# Side-chain swaps in a minibinder against an exonuclease

Target exonuclease: MSRFIALDFETADQGRDSACSLALVMVENGRVTETWHRLIRPPRARMLYTHIHGITWDMVAEQPDFGHIWPEIRERVDSAPFLVAHNAPFDKGVLAESCRAYGFAAPLVPFVCTVKAARETWNLRPTKLPDVCRYLAQPLNHHDALSDAVACAEILLAAMRDGYDPSRQMSLSR

Starting 64-residue minibinder: NEEEDEDLTEDERAFREKSVEYTAEVIRKEWAKANGGKELTPEQKEEMSEEIDEAARAIARLYR

Predicted structure:
């Protein structure tokens, strides 16, 4: 039995503190049990990546910032056995810098990367999120934080069904 | 070890190129506005170019 939280950030500019969307997907006993998704007002009104994720300043200007969003969910994240993301170093960096910028301690919870899980389980190349989802026939609305986070959860669940042990990525954690 | 740019499909490459063009244009407009419509100095142009390059490199990480 494993419990984990898959997550996905979208960012507004090149700053690692510029989260403009966060989705969490809670998994318990091999099933998604809850989803959580919020738009976030980034610290600057520069939206460099709207072409990629569709998020404009108008969509986020009146949303709470990370400092108001994070308390809603931090306890669940802190108590999770591990977090899951596709290309996890990216999301880990965004989370860490967002926490630092708003005066929170970064979670100590380990990350499991679904790129690595997919490569080790299925020897897939290429291994971008759409490639893995295509291999698994998993639906994807790519660059939507909730869709991407659901896909991450499903990828890891599929890898575990095929024998992948996520603890392989946690030897240095906690 | 996580740079997989060579494995993009033709459509993915085209989309990334348009994303880079979009991002560059946003940055150029910001610089023009901040400079009051005056021509940028060579130092300002270099600084703007560096910012564009940094933002474009970040796009690869967004295509995860």
């Amino acid at each position: 039995m494993s419990r984990f939280i898959a997550l996905d950030f979208e960012t507004a500019d090149q700053g690692r503190d510029s989260a403009c969307s966060l989705a969490l997907v809670m998994v318990e006993n091999g099933r998604v049990t809850e989803t959580w998704h919020r738009l976030i007002r980034p610290p600057r009104a520069r939206m460099l990546y709207t072409h990629i994720h569709g998020i404009t300043w108008d969509m986020v200007a009146e949303q709470p910032d990370f400092g108001h969003i994070w308390p809603e969910i931090r306890e669940r994240v802190d108590s999770a056995p591990f977090l899951v993301a596709h290309n996890a170093p990216f999301d880990k960096g965004v989370l860490a810098e967002s926490c630092r910028a708003y005066g929170f301690a970064a979670p100590l919870v380990p990350f499991v990367c679904t790129v690595k899980a997919a490569r080790e389980t299925w020897n897939l190349r290429p291994t971008k999120l759409p490639d893995v989802c295509r291999y698994l026939a998993q639906p994807l609305n790519h660059h939507d934080a909730l869709s991407d986070a659901v896909a991450c959860a499903e990828i890891l669940l599929a890898a575990m069904r095929d024998g992948y042990d996520p603890s392989r990525q946690m030897s240095l954690s906690r | 070890n996580e740079e997989e740019d060579e494995d993009l499909t033709e459509d993915e490459r085209a989309f990334r190129e348009k994303s880079v063009e979009y991002t560059a244009e946003v940055i150029r407009k910001e610089w023009a506005k901040a400079n009051g419509g005056k021509e940028l100095t060579p130092e300002q142009k270099e600084e703007m170019s560096e910012e564009i390059d940094e933002a474009a490199r970040a796009i690869a990480r967004l295509y995860r």

The site centred on a loop and helix of the target that presented Leu48, Tyr49, Thr50, His51 and Ile52, with the positively charged Arg46 alongside. In the starting model, the binder's second and third helices lay against this stretch, while its C-terminal tail reached target Phe90 and the acidic Asp8 and Asp91.

All structures and binding effects here were computed, not measured. Each variant was built on, and compared with, the current lead, initially the starting design.

## 1. Tyr22

With arginine in place of Tyr22, the binder was expected to bind less tightly. The tyrosine, on the second helix, had rested against target Leu48, Thr50 and His51. Arginine kept only His51, and binder Phe15 lost its packing too. A flexible, charged chain probably covered this patch less well than a broad ring.

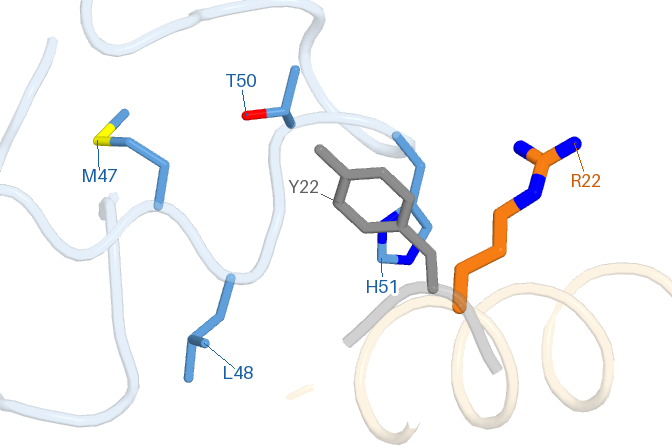
Arginine (orange) in place of binder Tyr22 (gray), with target Leu48, Thr50 and His51 (blue). Only one of the repeated predictions is pictured each time, with dashes for its possible hydrogen bonds; the description keeps to bonds found in a majority of the models.

## 2. Glu30

For predicted binding, tyrosine in place of Glu30 was about neutral, and it was not kept. This second-helix position gave up a salt bridge to target Arg46 but still lay against it, adding contact with target Leu48 and a hydrogen bond to the Met47 backbone. Binder Phe15 and Ser19 lost packing, so gains and losses may have cancelled.

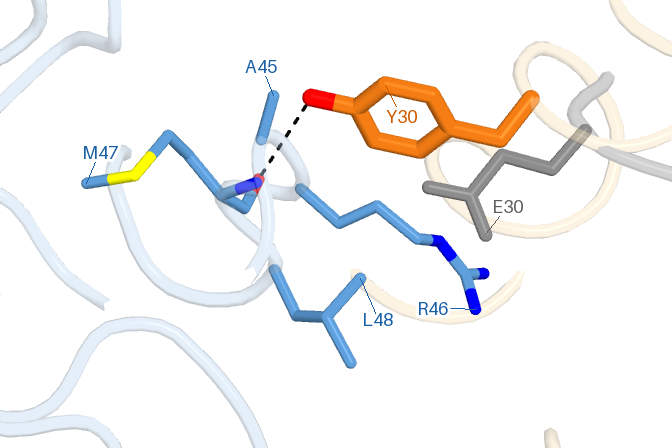
Tyrosine in place of binder Glu30, with target Arg46, Met47 and Leu48.

## 3. Ile59 and Leu62

Valine in place of Ile59 with isoleucine in place of Leu62 was computed to be unfavorable. On the third helix, the shorter valine lost target Ile52 and only grazed Tyr49, whereas Ile62 kept the leucine's partners. Binder Leu8 and Phe15 also came away. Lost bulk at position 59 was a plausible cause, though neither swap was tried alone.

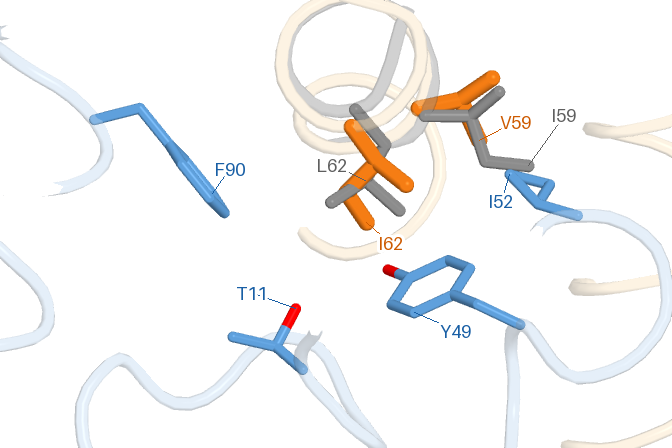
Valine and isoleucine in place of binder Ile59 and Leu62, with target Tyr49, Ile52 and Phe90.

## 4. Tyr22 and Leu62

Arginine in place of both Tyr22 and Leu62 gave a worse predicted binder. Arg22 again held only target His51, and Arg62 kept target Phe90 but lost Tyr49 and Ile52. Binder Ser19 also lost a hydrogen bond to His51, and Arg64 its salt bridge to target Asp8. Charged chains seemed a poor match for these largely nonpolar surfaces.

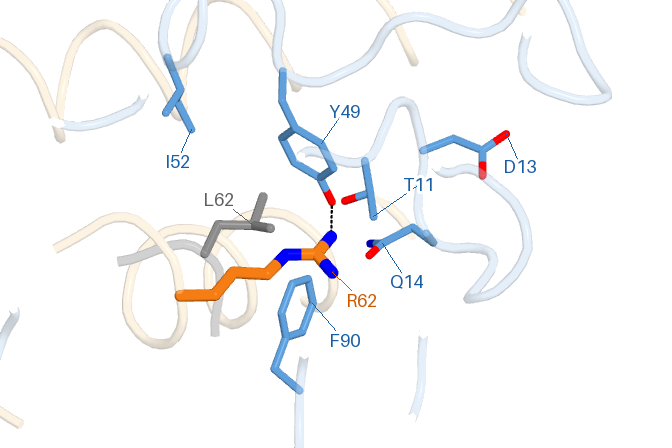
Arginine in place of binder Leu62, with target Tyr49, Ile52 and Phe90.

## 5. Leu8

With tyrosine in place of Leu8, the modelled grip loosened. This loop residue stayed against target Lys128 and even added a hydrogen bond to it. Binder Phe15 and Ser19 lost packing, but they had done so in the neutral second variant too, so the contacts did not readily explain the result.

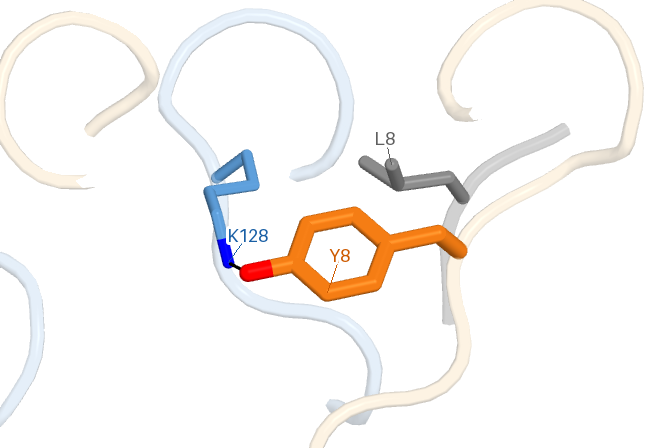
Tyrosine in place of binder Leu8, with target Lys128.

## 6. Phe15 and Ala55

With valine in place of Phe15 and tryptophan in place of Ala55, the binder was expected to bind far less tightly. Phe15 had covered target His51 and Ile52, and the Ala55 backbone had hydrogen-bonded to target Tyr49. The variant could not be placed reliably, so blaming either the missing ring or crowding by tryptophan would be conjecture.

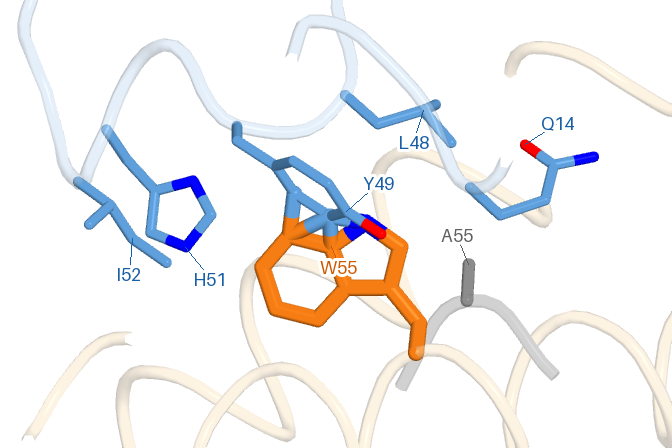
Tryptophan in place of binder Ala55, with target Gln14, Leu48 and Tyr49.

## 7. Thr23

As far as predicted binding went, alanine in place of Thr23 was beneficial, and this variant became the current lead. On the second helix, alanine gave up a hydrogen bond to the backbone of target Leu48 but still nestled against that residue. Binder Lys18 gained contact with target His51, while Leu62 lost target Ile52. The smaller side chain may have let the helix settle more comfortably.

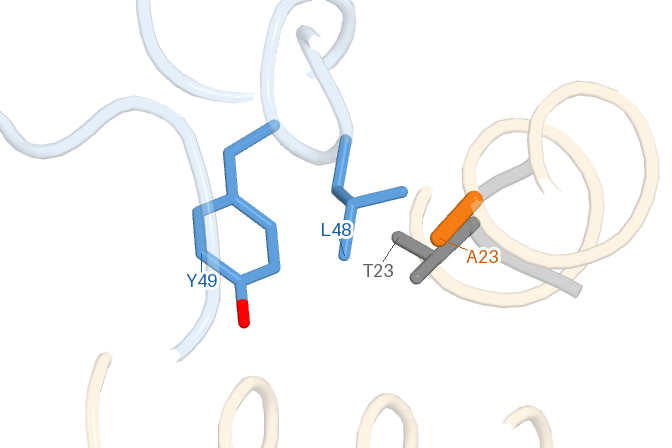
Alanine in place of binder Thr23, with target Leu48 and Tyr49.

## 8. Ser19 and Arg64

Tyrosine in place of Ser19 with asparagine in place of Arg64 was computed to be strongly unfavorable. Ser19 had hydrogen-bonded to target His51 and touched Ile52, while the terminal Arg64 only brushed the target in the current lead. No trustworthy arrangement emerged for the variant. Tyrosine may have been too large for the serine's niche, but the two effects could not be separated.

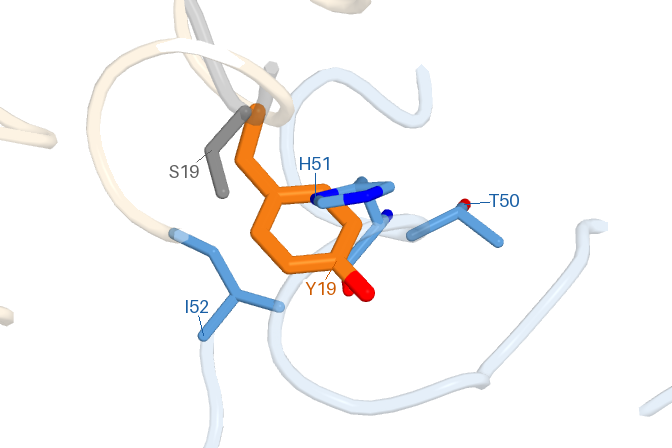
Tyrosine in place of binder Ser19, laid onto the earlier design's pose, with target Thr50, His51 and Ile52.

## 9. Glu12 and Ala55

Aspartate in place of Glu12 with isoleucine in place of Ala55 was predicted to be a roughly neutral change and was dropped. Glu12 had paired with target Lys128 while sitting near the like-charged Asp131, and the shorter aspartate did neither. Ile55 gained packing against target Gln14 and Leu48, while binder Leu8 left Lys128, perhaps an even trade.

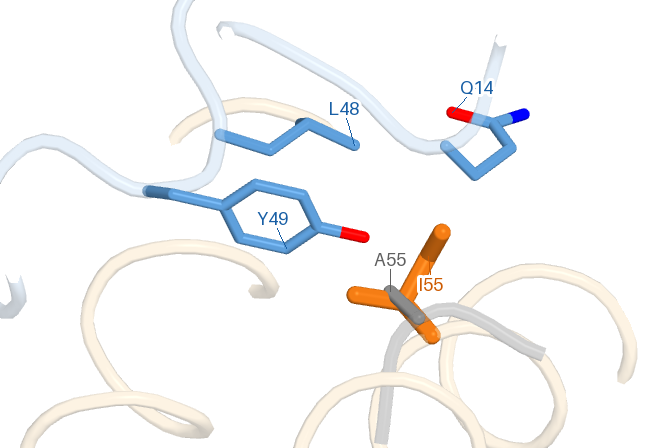
Isoleucine in place of binder Ala55, with target Gln14, Leu48 and Tyr49.

## 10. Phe15 and Leu62

With serine in place of Phe15 and arginine in place of Leu62, the predicted grip loosened. Serine lost target Ile52 and scarcely reached His51, and arginine kept target Phe90 without Tyr49. Binder Tyr63 found new contacts with target Thr11 and Tyr49, apparently too little to make up for the lost hydrophobic cover.

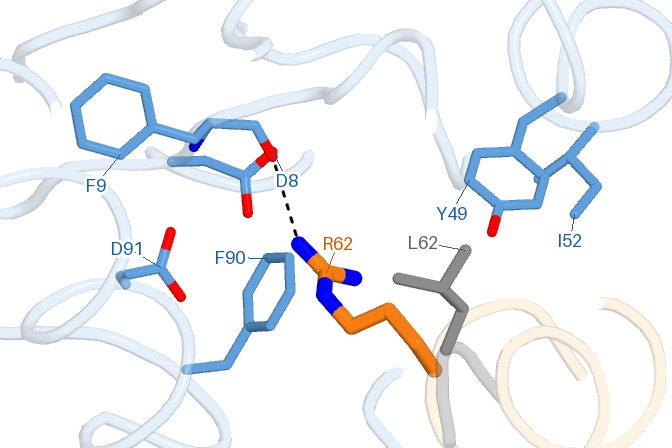
Arginine in place of binder Leu62, with target Tyr49, Ile52, Phe90 and Asp91.

## 11. Glu30 and Tyr63

With aspartate in place of both Glu30 and Tyr63, the binder was expected to bind more tightly, and both swaps joined Ala23 in the current lead. Asp30 preserved the packing and salt bridge with target Arg46, and position 63, in the tail, made only glancing contact before and after.

The gains lay elsewhere: binder Phe15 reached target His143, Val26 met target Arg46, and Arg64 hydrogen-bonded to the target's Phe9 backbone. This suggested a subtle reseating, which could not be credited to either swap alone.

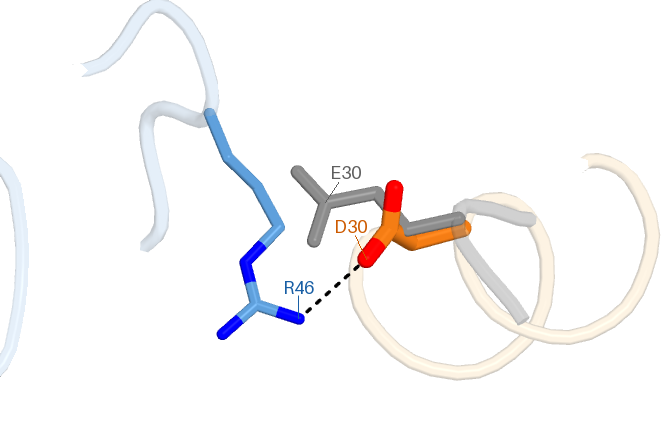
Aspartate in place of binder Glu30, with target Arg46.

## 12. Glu12 and Leu62

For modelled binding, glutamine in place of Glu12 with valine in place of Leu62 was about neutral, leaving the current lead unchanged. Glutamine exchanged the salt bridge to target Lys128 for a hydrogen bond to Asp131. Valine held target Tyr49 and Phe90 and added Ile52, suggesting that a smaller hydrophobic residue could serve here. Against that, binder Lys18 and Ser19 each lost an interaction with target His51.

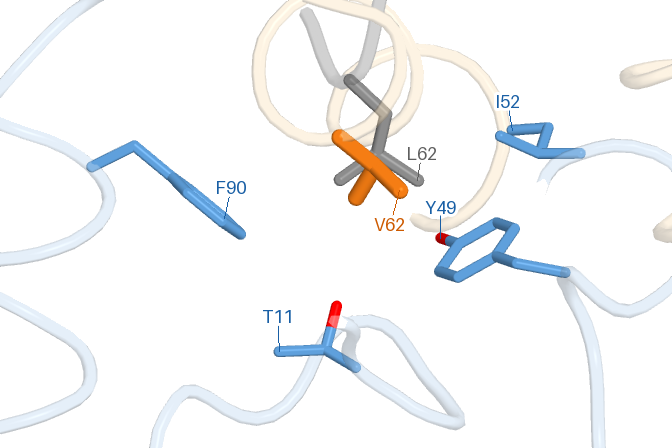
Valine in place of binder Leu62, with target Tyr49, Ile52 and Phe90.

## 13. Glu54 and Arg61

Aspartate in place of Glu54 with glutamate in place of Arg61 had essentially no computed effect, and neither was kept. On the third helix, position 54 still only skimmed target Gln14. Arg61 had hardly engaged the target, whereas Glu61 formed a salt bridge with target Arg16 and leaned on Phe90. Binder Arg64 lost its bond to target Phe9, and the added contacts brought no net benefit.

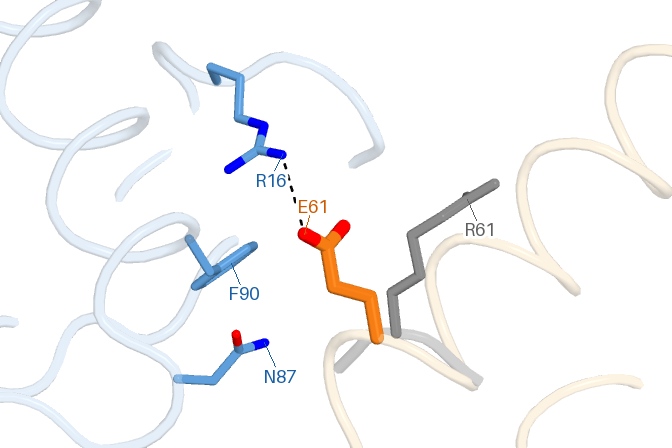
Glutamate in place of binder Arg61, with target Arg16, Asn87 and Phe90.

## 14. Phe15 and Leu62

Serine in place of Phe15 with arginine in place of Leu62, now alongside Asp30 and Asp63, again gave a worse predicted binder. This time arginine retained target Tyr49 and Phe90 and added a salt bridge to Glu10 and a hydrogen bond to Thr11. Serine forfeited the ring's packing against target His51, Ile52 and His143, which made it the likelier cause without proving it.

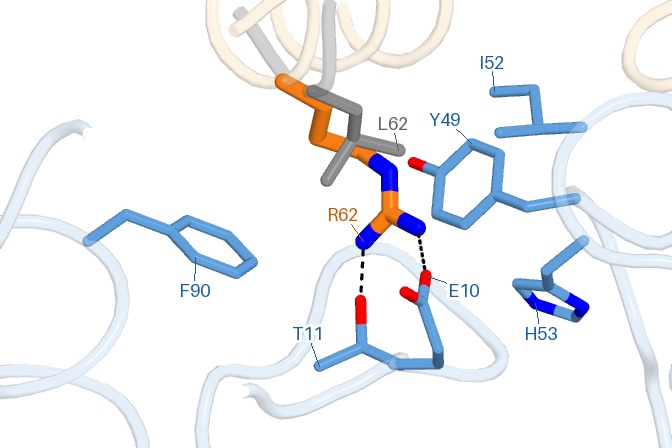
Arginine in place of binder Leu62, with target Glu10, Thr11, Tyr49 and Phe90.

## 15. Lys18 and Glu54

With histidine in place of Lys18 and arginine in place of Glu54, the modelled grip hardly changed, and the current lead stood. Histidine lay against target His51 as lysine had. Position 54 stayed at the fringe near target Gln14, probably why reversing its charge was tolerated.

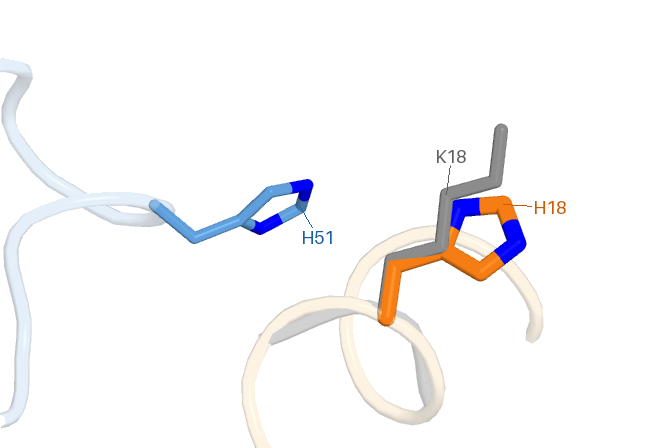
Histidine in place of binder Lys18, with target His51.

## 16. Ser19 and Arg64

With asparagine in place of Ser19 and histidine in place of Arg64, the binder was expected to bind far less tightly. Asparagine touched target Ile52 but lost the hydrogen bonds to His51. Histidine kept a backbone hydrogen bond with target Leu129 but, being shorter and mostly uncharged, made no salt bridges to Asp8 and Asp91. Binder Glu12 lost its salt bridge and Phe15 its packing, so the disruption extended beyond the swapped pair.

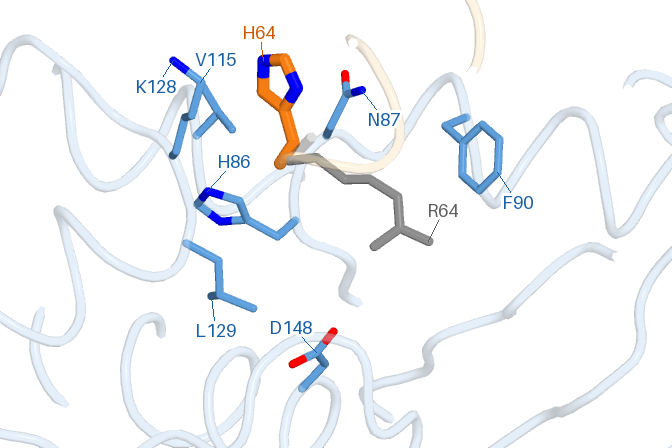
Histidine in place of binder Arg64, with target Asn87, Phe90 and Leu129.

## 17. Glu51 and Ala58

For predicted binding, glutamine in place of Glu51 with leucine in place of Ala58 was detrimental. On the third helix, glutamine lost the salt bridge to target Arg46 and made a backbone hydrogen bond to Gln14. Leucine pressed against target Gln14 and Tyr49, which alanine had only grazed. Either the lost charge or the added bulk could have been responsible.

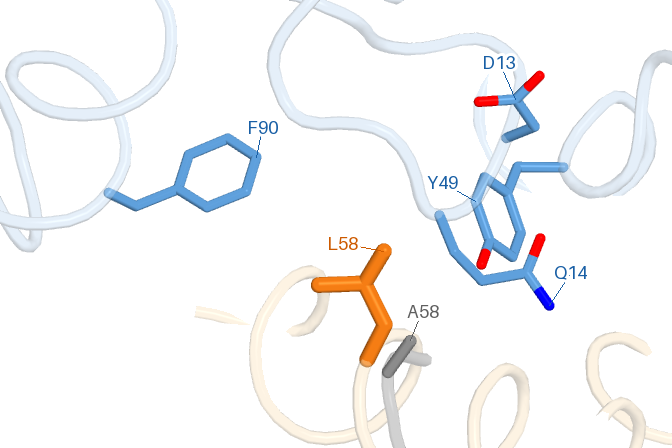
Leucine in place of binder Ala58, with target Gln14 and Tyr49.

## 18. Ala23

Glutamate in place of Ala23 was computed to be strongly unfavorable. Alanine had sat against target Leu48, and the variant yielded no dependable model of the complex. Together with the earlier preference for alanine over threonine, this suggested a tight, nonpolar spot with no room for a long, charged chain.

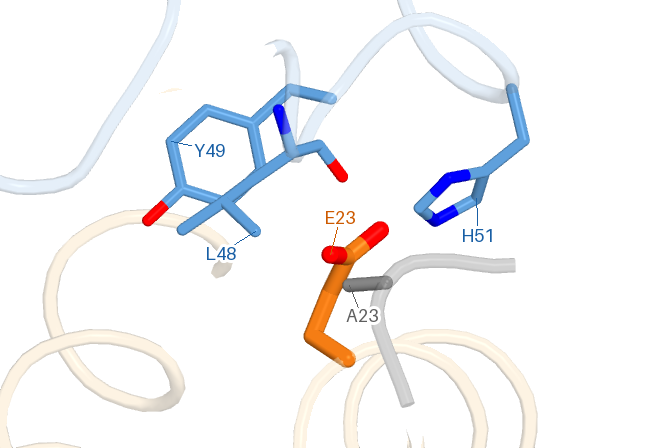
Glutamate in place of binder Ala23, with target Leu48, Tyr49 and His51.

## The final design

The best design was variant 11, carrying alanine in place of Thr23 and aspartate in place of both Glu30 and Tyr63. It was predicted to bind far better than the starting design, and its interface was modelled with confidence.

Final sequence: NEEEDEDLTEDERAFREKSVEYAAEVIRKDWAKANGGKELTPEQKEEMSEEIDEAARAIARLDR

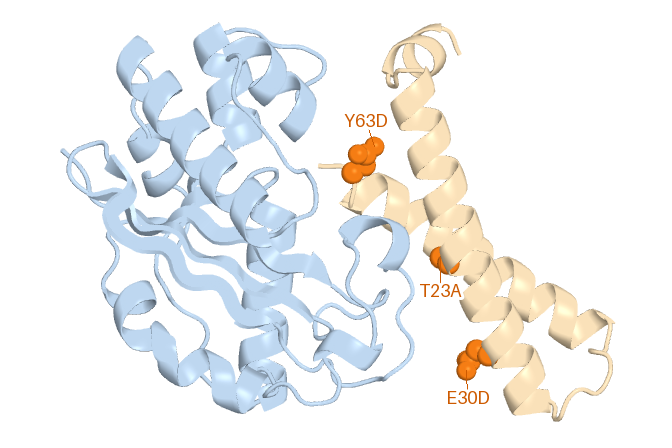
The whole final complex, with the target pale blue, the binder pale orange and the side chains that differ from the start as orange spheres.

## What this target wants from a binder

The predictions favored hydrophobic cover from target Leu48 to Ile52. On the binder, that meant rings at positions 15 and 22, Val26 and Ile27 against target Leu48, and aliphatic residues at 59 and 62 against target Tyr49. Among these they favored small side chains: alanine at 23, the only gain traced to a single swap, and serine at 19, hydrogen-bonded to target His51.

Around that core, the favored design placed acids at binder positions 30 and 51 beside target Arg46, although tyrosine was tolerated at 30, and arginine at 64 beside target Asp8 and Asp91. Binder positions 12, 18, 54 and 61 appeared more forgiving.

The predictions argued most directly against glutamate at 23, arginine at 22 and tyrosine at 8. On the weaker evidence of paired swaps, they also disfavored shrinking Phe15 or Ile59, enlarging Ser19, putting arginine at 62, and removing the charge of Glu51 or Arg64.